Biochemist: How does a nanobody grip a surface that mixes greasy side chains, charged groups and glycines with no side chain to hold? That is the problem at this site on the twitching motility protein PilT from Bacillota.

The target sequence is: MVTLIIGKKGSGKTKKLIEMANAAVKKSDGNVVVIEKGLKLTYDISHRARLVDIDAYGVQGMDGLYGFISGICAGNYDVTDLFIDSTLKIIGSDSAVLSSLVEKANALSELANTKILLSVSLDQNELPEGIKAEIAEI

The starting nanobody is: QVQLQESGGGLVQAGGSLRLSCAASGSFDDSYIVGWYRQAPGKQRELVAVIARRFTFYADSVKGRFTISRDNAKNTVYLQMDSLRPEDTAVYYCNAFLISSGLPPYWGQGTQVTVSS

The two are predicted to dock like this:
Amino acid sequence: MVTLIIGKKGSGKTKKLIEMANAAVKKSDGNVVVIEKGLKLTYDISHRARLVDIDAYGVQGMDGLYGFISGICAGNYDVTDLFIDSTLKIIGSDSAVLSSLVEKANALSELANTKILLSVSLDQNELPEGIKAEIAEI
Amino acid sequence: QVQLQESGGGLVQAGGSLRLSCAASGSFDDSYIVGWYRQAPGKQRELVAVIARRFTFYADSVKGRFTISRDNAKNTVYLQMDSLRPEDTAVYYCNAFLISSGLPPYWGQGTQVTVSS
Repeated sequence: MVTLIIGKKGSGKTKKLIEMANAAVKKSDGNVVVIEKGLKLTYDISHRARLVDIDAYGVQGMDGLYGFISGICAGNYDVTDLFIDSTLKIIGSDSAVLSSLVEKANALSELANTKILLSVSLDQNELPEGIKAEIAEI
Repeated sequence: QVQLQESGGGLVQAGGSLRLSCAASGSFDDSYIVGWYRQAPGKQRELVAVIARRFTFYADSVKGRFTISRDNAKNTVYLQMDSLRPEDTAVYYCNAFLISSGLPPYWGQGTQVTVSS
């Protein structure tokens, strides 16, 4: 099941994501991938993780992001963990689009046997009702 | 390092077909994630199709009309574009991504596709 890191801007979501990604690197027997806008996390994330600047690929919107992460997870790379920072900046702030992304990411996670975590700038009361995700609070 | 060259663009009437090629200068196996992107005038670049090891993705706007394929022997990825529409008019780019490399994707000059009504 997909995990969401939630909270408003400045709440410590990025710090939580860094902690979880570095912990995943220690446990993983495959690849840990971190997707971000720009390469802001270079000095905070273990060099054993793979940082991906999504802006270098011109990816935007839900279809673009889903297509991109599907290629990563379905590729011949043995990806065990996938972290996405700044999710709403990539797909937009529409809650129906977020629900659709979570549904698709749950299916991808099962198909690829990959743990997927999304950082989302929302409080718990702003999440779409019935969203099928675990919540990791700061 | 892999160098990519797009080709196969041109002018075509609506309903017509084109095949784009993304040729690589070096080894270009299915460890690479290859994407086709397009940018119309005044629009942001958008993802069109992706191929990885036996996995393909298509944007909804091109599903059923476009087909991405790979020929490892020729170090080439193709985008077959059928039933072309004027809204498919754009510069088309390919890139390749290898997770282990850490290098940014290479963006060439692209190939122009123009679909006349």

Structural biologist: It has to match both shape and chemistry. Every structure and binding outcome here is a computed prediction, not a measurement. Numbering runs sequentially along each chain, with no antibody scheme, and each step is compared with the incumbent, the best design so far.

Biochemist: Rate S101A, in CDR3, as positive, negative or null for affinity.

Structural biologist: Positive, by prediction, so it becomes the incumbent. The starting nanobody has no reliable placement on the target, whereas this one settles with Ala101 grazing target Arg50. So light a contact hardly explains the gain.

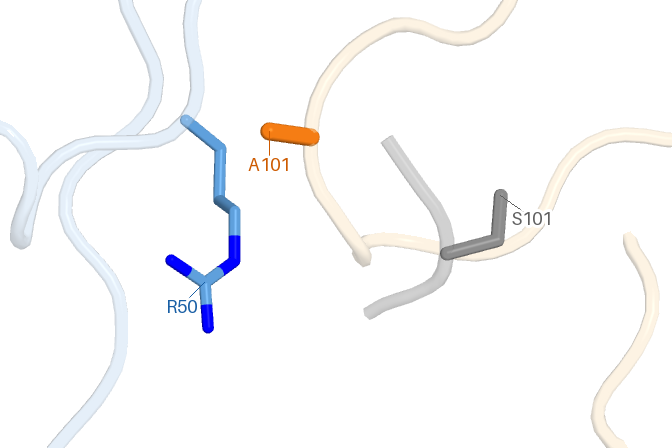
S101A beside target Arg50, with the old binder laid onto the new pose, the old side chain gray, the new one orange and target residues blue. Dashes in these pictures mark polar contacts in a single prediction; a bond that most other predictions lack is treated as absent in the text.

Biochemist: I only have budget for variants that improve binding. Does F97Q, in CDR3, qualify?

Structural biologist: It doesn't; predicted binding goes down. Phe97 rests against target Val52, Tyr57 and Ile72, and with glutamine the nanobody no longer docks convincingly. A polar amide probably suits that hydrophobic patch poorly.

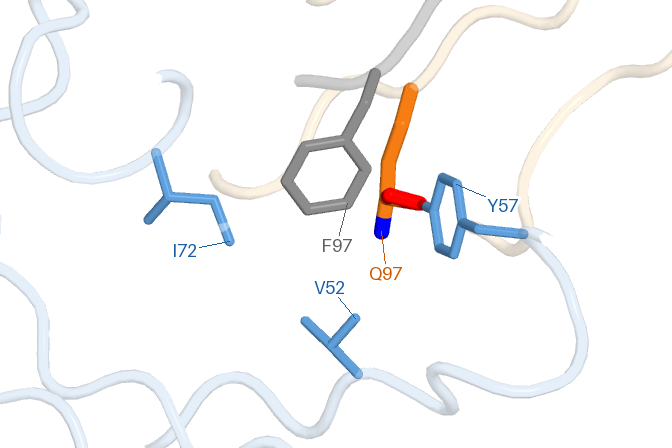
F97Q with target Val52, Tyr57 and Ile72.

Biochemist: What does P105M, further along CDR3, do to binding?

Structural biologist: It weakens binding in the model. Pro105 lies against target Ala56 and Tyr57, while methionine leaves the placement uncertain. Proline's compact ring may fix the loop in a way a flexible chain cannot.

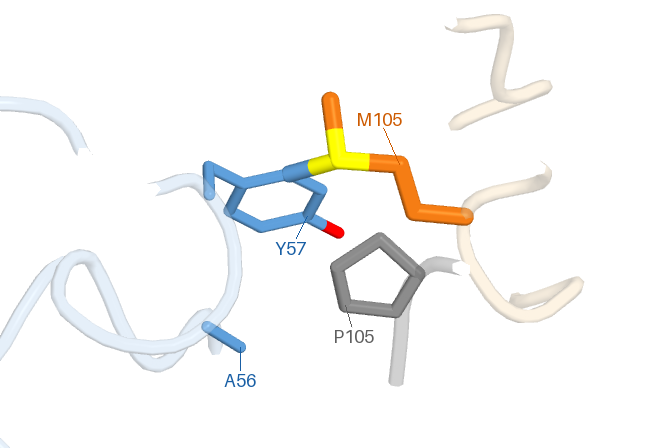
P105M with target Ala56 and Tyr57.

Biochemist: Is this binder improved by T56R, in CDR2?

Structural biologist: It appears so in the prediction, and Arg56 is carried forward. Neither threonine nor arginine holds a lasting contact with the target. Nearby, binder Ala52 and Phe55 now meet target Gly71, while binder Phe57 leaves target Tyr66, so the benefit may come from reseating the loop.

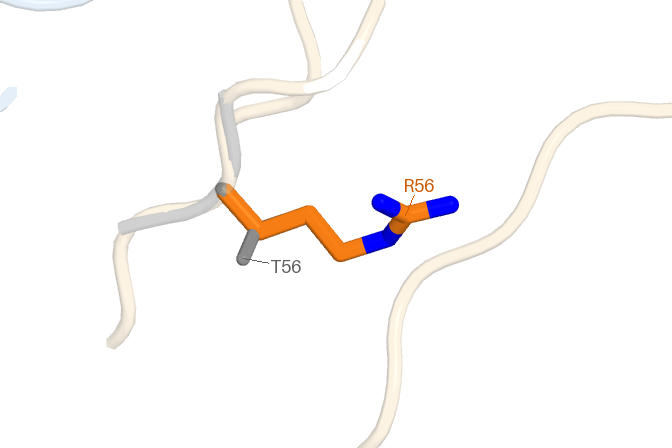
T56R, with no target residue near enough to draw.

Biochemist: How do you rate S31N in CDR1 together with F97V?

Structural biologist: Strongly negative for predicted affinity. Ser31 brushes target Gly75 and Asn76, but Asn31 reaches only Gly75. Val97 keeps target Tyr57 and loses the contact phenylalanine makes with Ile72. Valine may be too short to span the patch, though either substitution could be responsible.

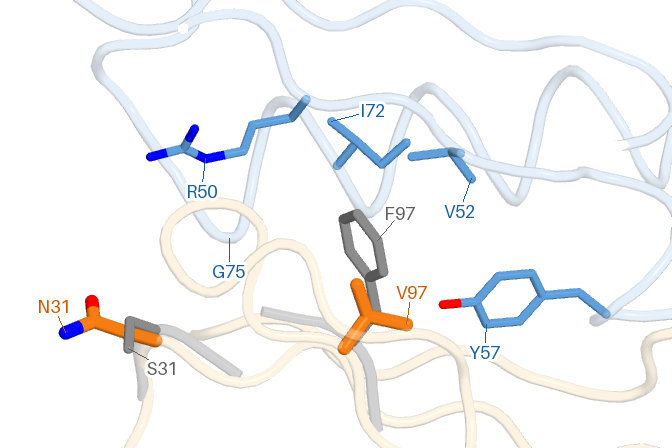
F97V and S31N with target Arg50, Val52, Tyr57, Ile72 and Gly75.

Biochemist: Does F97W with G102Q, both in CDR3, earn a place in my budget?

Structural biologist: It doesn't; predicted binding is about flat, so the incumbent stays. Trp97 keeps target Tyr57 and Ile72 and adds Val52, and Gln102 leans on target Arg50, which glycine only skims. A larger aromatic seems tolerated in this pairing, but the extra contact brings no net gain.

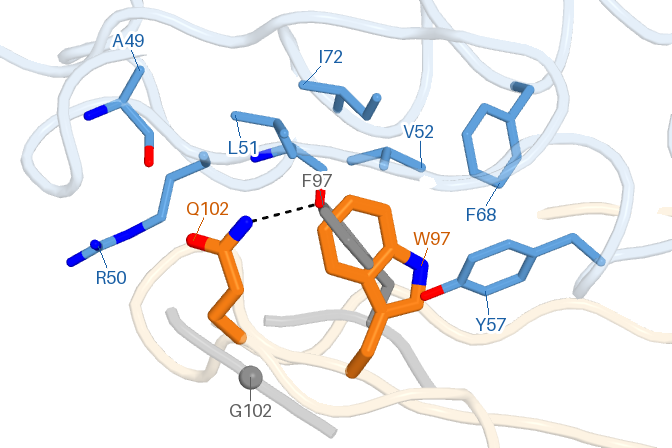
F97W and G102Q with target residues including Arg50, Val52, Tyr57 and Ile72.

Biochemist: What do I99Q and A101S, in the same loop, do to binding?

Structural biologist: They are predicted to weaken it greatly. Ile99 nestles among target Val33, Arg50, Ile72 and Asn76, with Ala101 just reaching Arg50, and the variant has no dependable pose. Making Ile99 polar plausibly costs hydrophobic packing, but the pair also undoes the earlier gain from alanine.

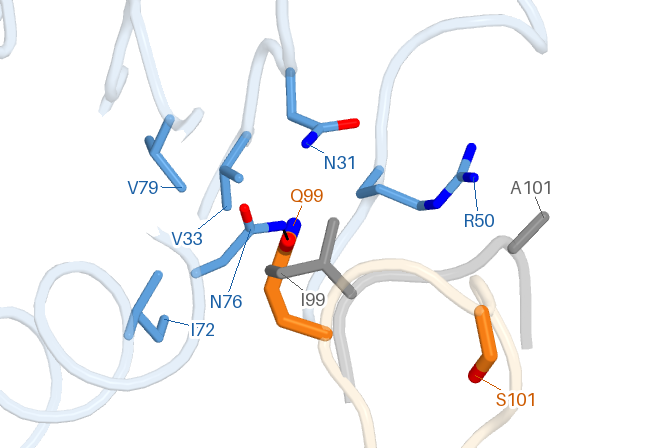
I99Q and A101S with target residues including Val33, Arg50, Ile72 and Asn76.

Biochemist: Is the binder improved by R53I, in CDR2?

Structural biologist: It appears not; modelled binding worsens sharply. Arg53 lies against target Gly75 and Tyr77 and hydrogen-bonds to the Gly75 backbone. Isoleucine sustains no contact, and binder Ala52 also loses target Gly71. A short, branched hydrocarbon presumably lacks both the reach and the donor needed here.

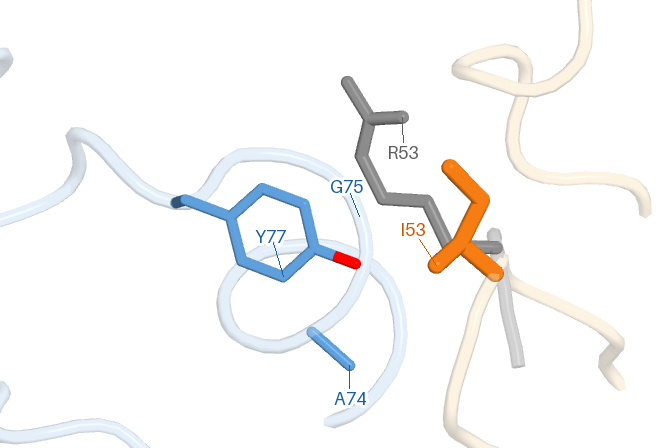
R53I with target Ala74, Gly75 and Tyr77.

Biochemist: Rate S31Y as positive, negative or null.

Structural biologist: Negative, the prediction says. Tyr31 presses against target Asn76, where serine only brushes Gly75 and Asn76, but binder framework residue Leu47 loses target Gly64. The bulky ring may shift how the nanobody sits.

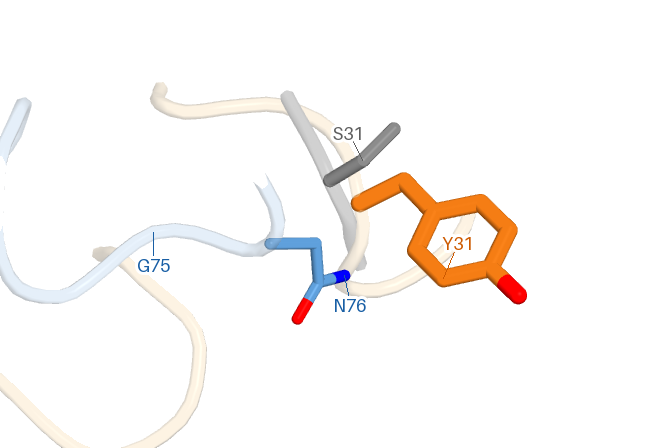
S31Y with target Gly75 and Asn76.

Biochemist: Does F57L in CDR2 with S100Y in CDR3 qualify for my budget?

Structural biologist: It doesn't; expected binding falls steeply. In the incumbent, Phe57 covers target Asp63 and Gly67, and Ser100 lightly meets target Arg50. The variant cannot be placed reliably. Losing a flat ring over glycine could hurt, as could crowding near Arg50, and this step cannot separate them.

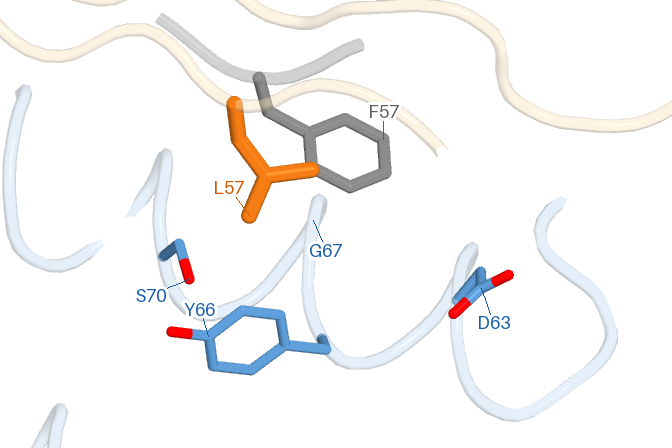
F57L with target Asp63, Tyr66, Gly67 and Ser70.

Biochemist: What does I33Q, in CDR1, do to binding?

Structural biologist: It weakens predicted binding severely. Ile33 sits against target Gly71 and Ile72, and with glutamine no convincing pose emerges. That stretch of helix probably favors a nonpolar partner, since burying an amide is costly without hydrogen bonds to repay it.

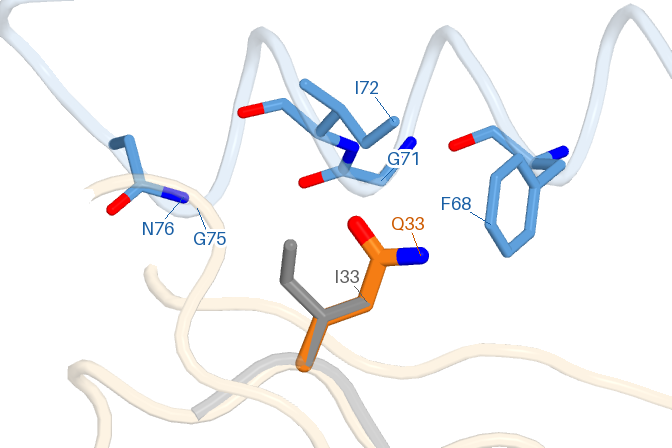
I33Q laid onto the earlier design's pose, with target Phe68, Gly71, Ile72, Gly75 and Asn76.

Biochemist: Is the binder improved by S31G together with P104G, in CDR3?

Structural biologist: It appears so, by a large predicted margin, and both join the incumbent. Gly31 still grazes target Gly75 but no longer Asn76, and position 104 has no persistent contact before or after. Binder Asn95 gains target Tyr57, while target Ala56 loses its contact with binder Pro105 and its backbone hydrogen bond with binder Trp107. The glycines may let the loops settle differently, but the contacts don't explain so large a gain, and neither substitution can take sole credit.

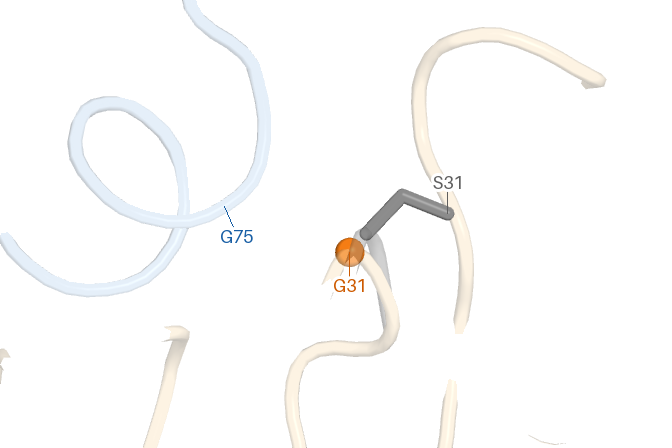
S31G with target Gly75.

Biochemist: What is your rating for N95D, at the base of CDR3?

Structural biologist: Strongly negative for computed affinity. Both asparagine and aspartate lie against target Tyr57, so the contacts offer no explanation. Their shapes are similar, which suggests a penalty for putting negative charge in a sheltered spot beside an aromatic ring.

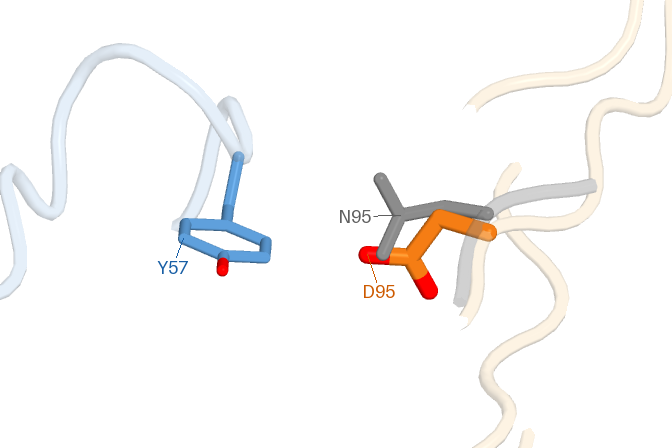
N95D with target Tyr57.

Biochemist: Does R53E qualify for the budget?

Structural biologist: It doesn't; predicted binding goes down. Glutamate only skims target Ala74, Gly75 and Tyr77, and its carboxylate cannot donate arginine's hydrogen bond to the Gly75 backbone. Binder Leu47 picks up target Gly67, apparently without making up the loss.

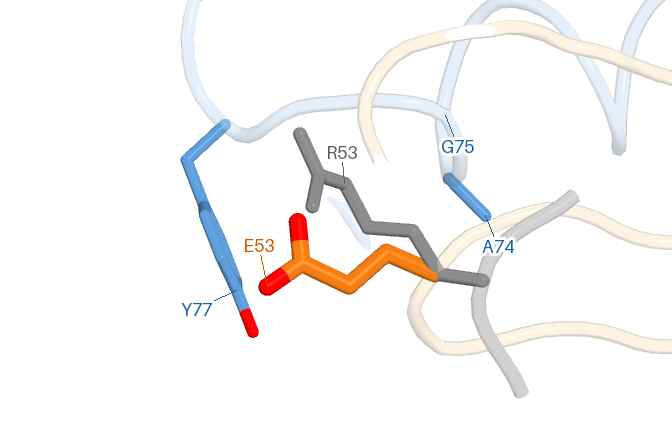
R53E with target Ala74, Gly75 and Tyr77.

Biochemist: What does R53A do to binding?

Structural biologist: It weakens modelled binding greatly. Alanine gives up the hydrogen bond and the packing against target Gly75 and Tyr77, leaving a faint touch on Ala74. That suggests arginine's side chain makes a real contribution to the modelled interface.

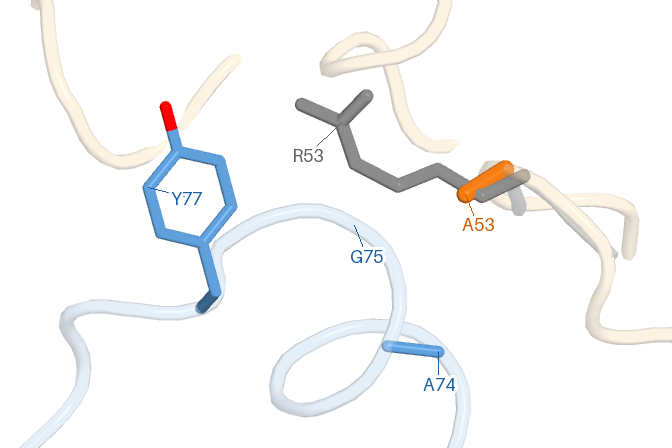
R53A with target Ala74, Gly75 and Tyr77.

Biochemist: Is the binder improved by F55L, in CDR2?

Structural biologist: It appears so; predicted binding rises, and Leu55 is kept. It retains phenylalanine's contacts with target Ser70 and Ala74 and releases Gly71, while binder Leu47 gains target Gly67. A smaller hydrophobe may let the nanobody sit more comfortably along the helix.

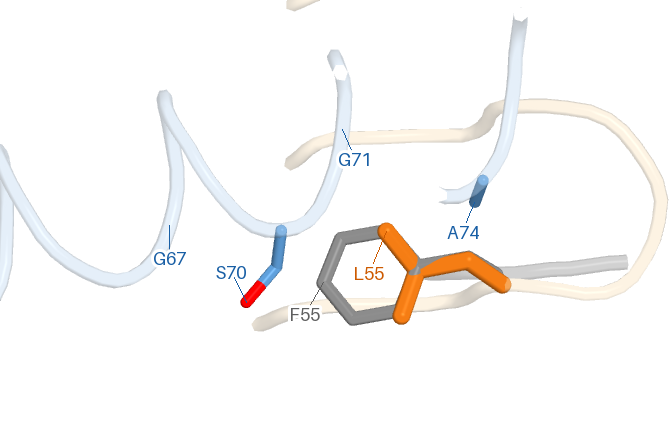
F55L with target Gly67, Ser70, Gly71 and Ala74.

Biochemist: Rate R53K as positive, negative or null.

Structural biologist: Strongly negative, by prediction. Lysine keeps contact with target Gly75 but loses arginine's hydrogen bond there, along with Ala74 and Tyr77. Binder Arg54 takes up target Tyr77, and binder Ile99 loses target Arg50. Positive charge alone seems insufficient; arginine's flat, hydrogen-bonding guanidinium is what all the replacements lack.

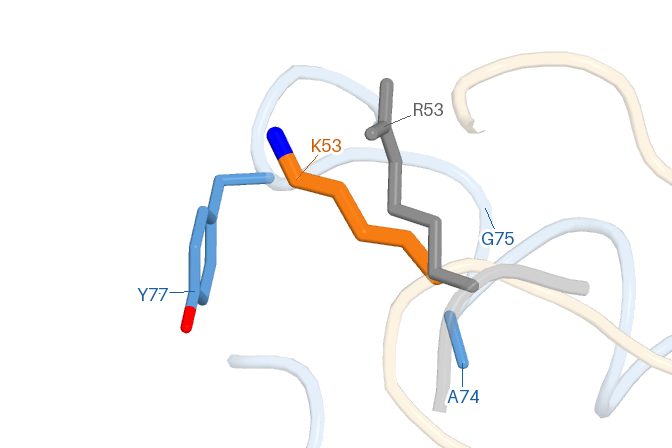
R53K with target Ala74, Gly75 and Tyr77.

Biochemist: Which design comes out best overall?

Structural biologist: The one carrying S31G, F55L, T56R, S101A and P104G. It is predicted to bind far better than the start, and its interface is modelled with confidence.

Its sequence is: QVQLQESGGGLVQAGGSLRLSCAASGSFDDGYIVGWYRQAPGKQRELVAVIARRLRFYADSVKGRFTISRDNAKNTVYLQMDSLRPEDTAVYYCNAFLISAGLGPYWGQGTQVTVSS

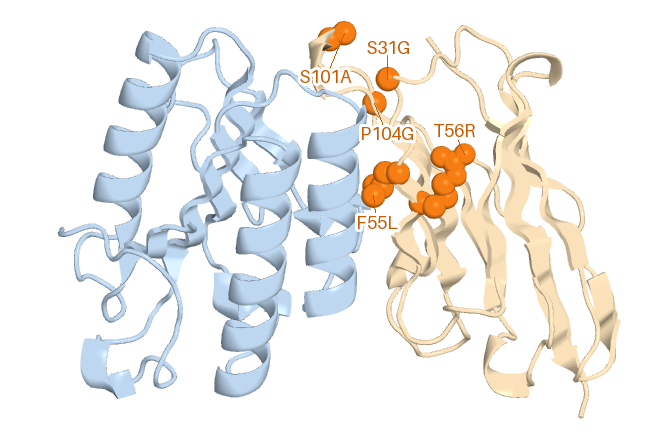
The whole final complex, with the target pale blue, the binder pale orange and side chains that differ from the start as orange spheres.

Biochemist: So what does this target want from a binder?

Structural biologist: The predictions favor nonpolar cover for its hydrophobic patch. That means an aromatic at binder position 97 against target Tyr57, Phe68 and Ile72, with binder Ile33 and Ile99 also meeting Ile72. The binder's neutral Asn95, Pro105 and Trp107 gather around target Tyr57. Along the glycine-rich helix, binder Leu47, Ala52, Leu55 and Phe57 supply the packing, with leucine preferred to phenylalanine at 55.

Among polar contacts, the clearest preference is for binder Arg53, reaching the backbone of target Gly75. The final model also has backbone hydrogen bonds from binder Ile99 to target Arg50 and from binder Ser100 to target Arg50 and Asn76, though no step isolates them. At binder positions with little direct contact, the predictions favor Ala101, Arg56, and glycines at 31 and 104 taken as a pair.

They disfavor glutamine in place of the hydrophobic anchors, negative charge at 95, tyrosine's bulk at 31, methionine at 105 and every replacement tried for Arg53, even lysine.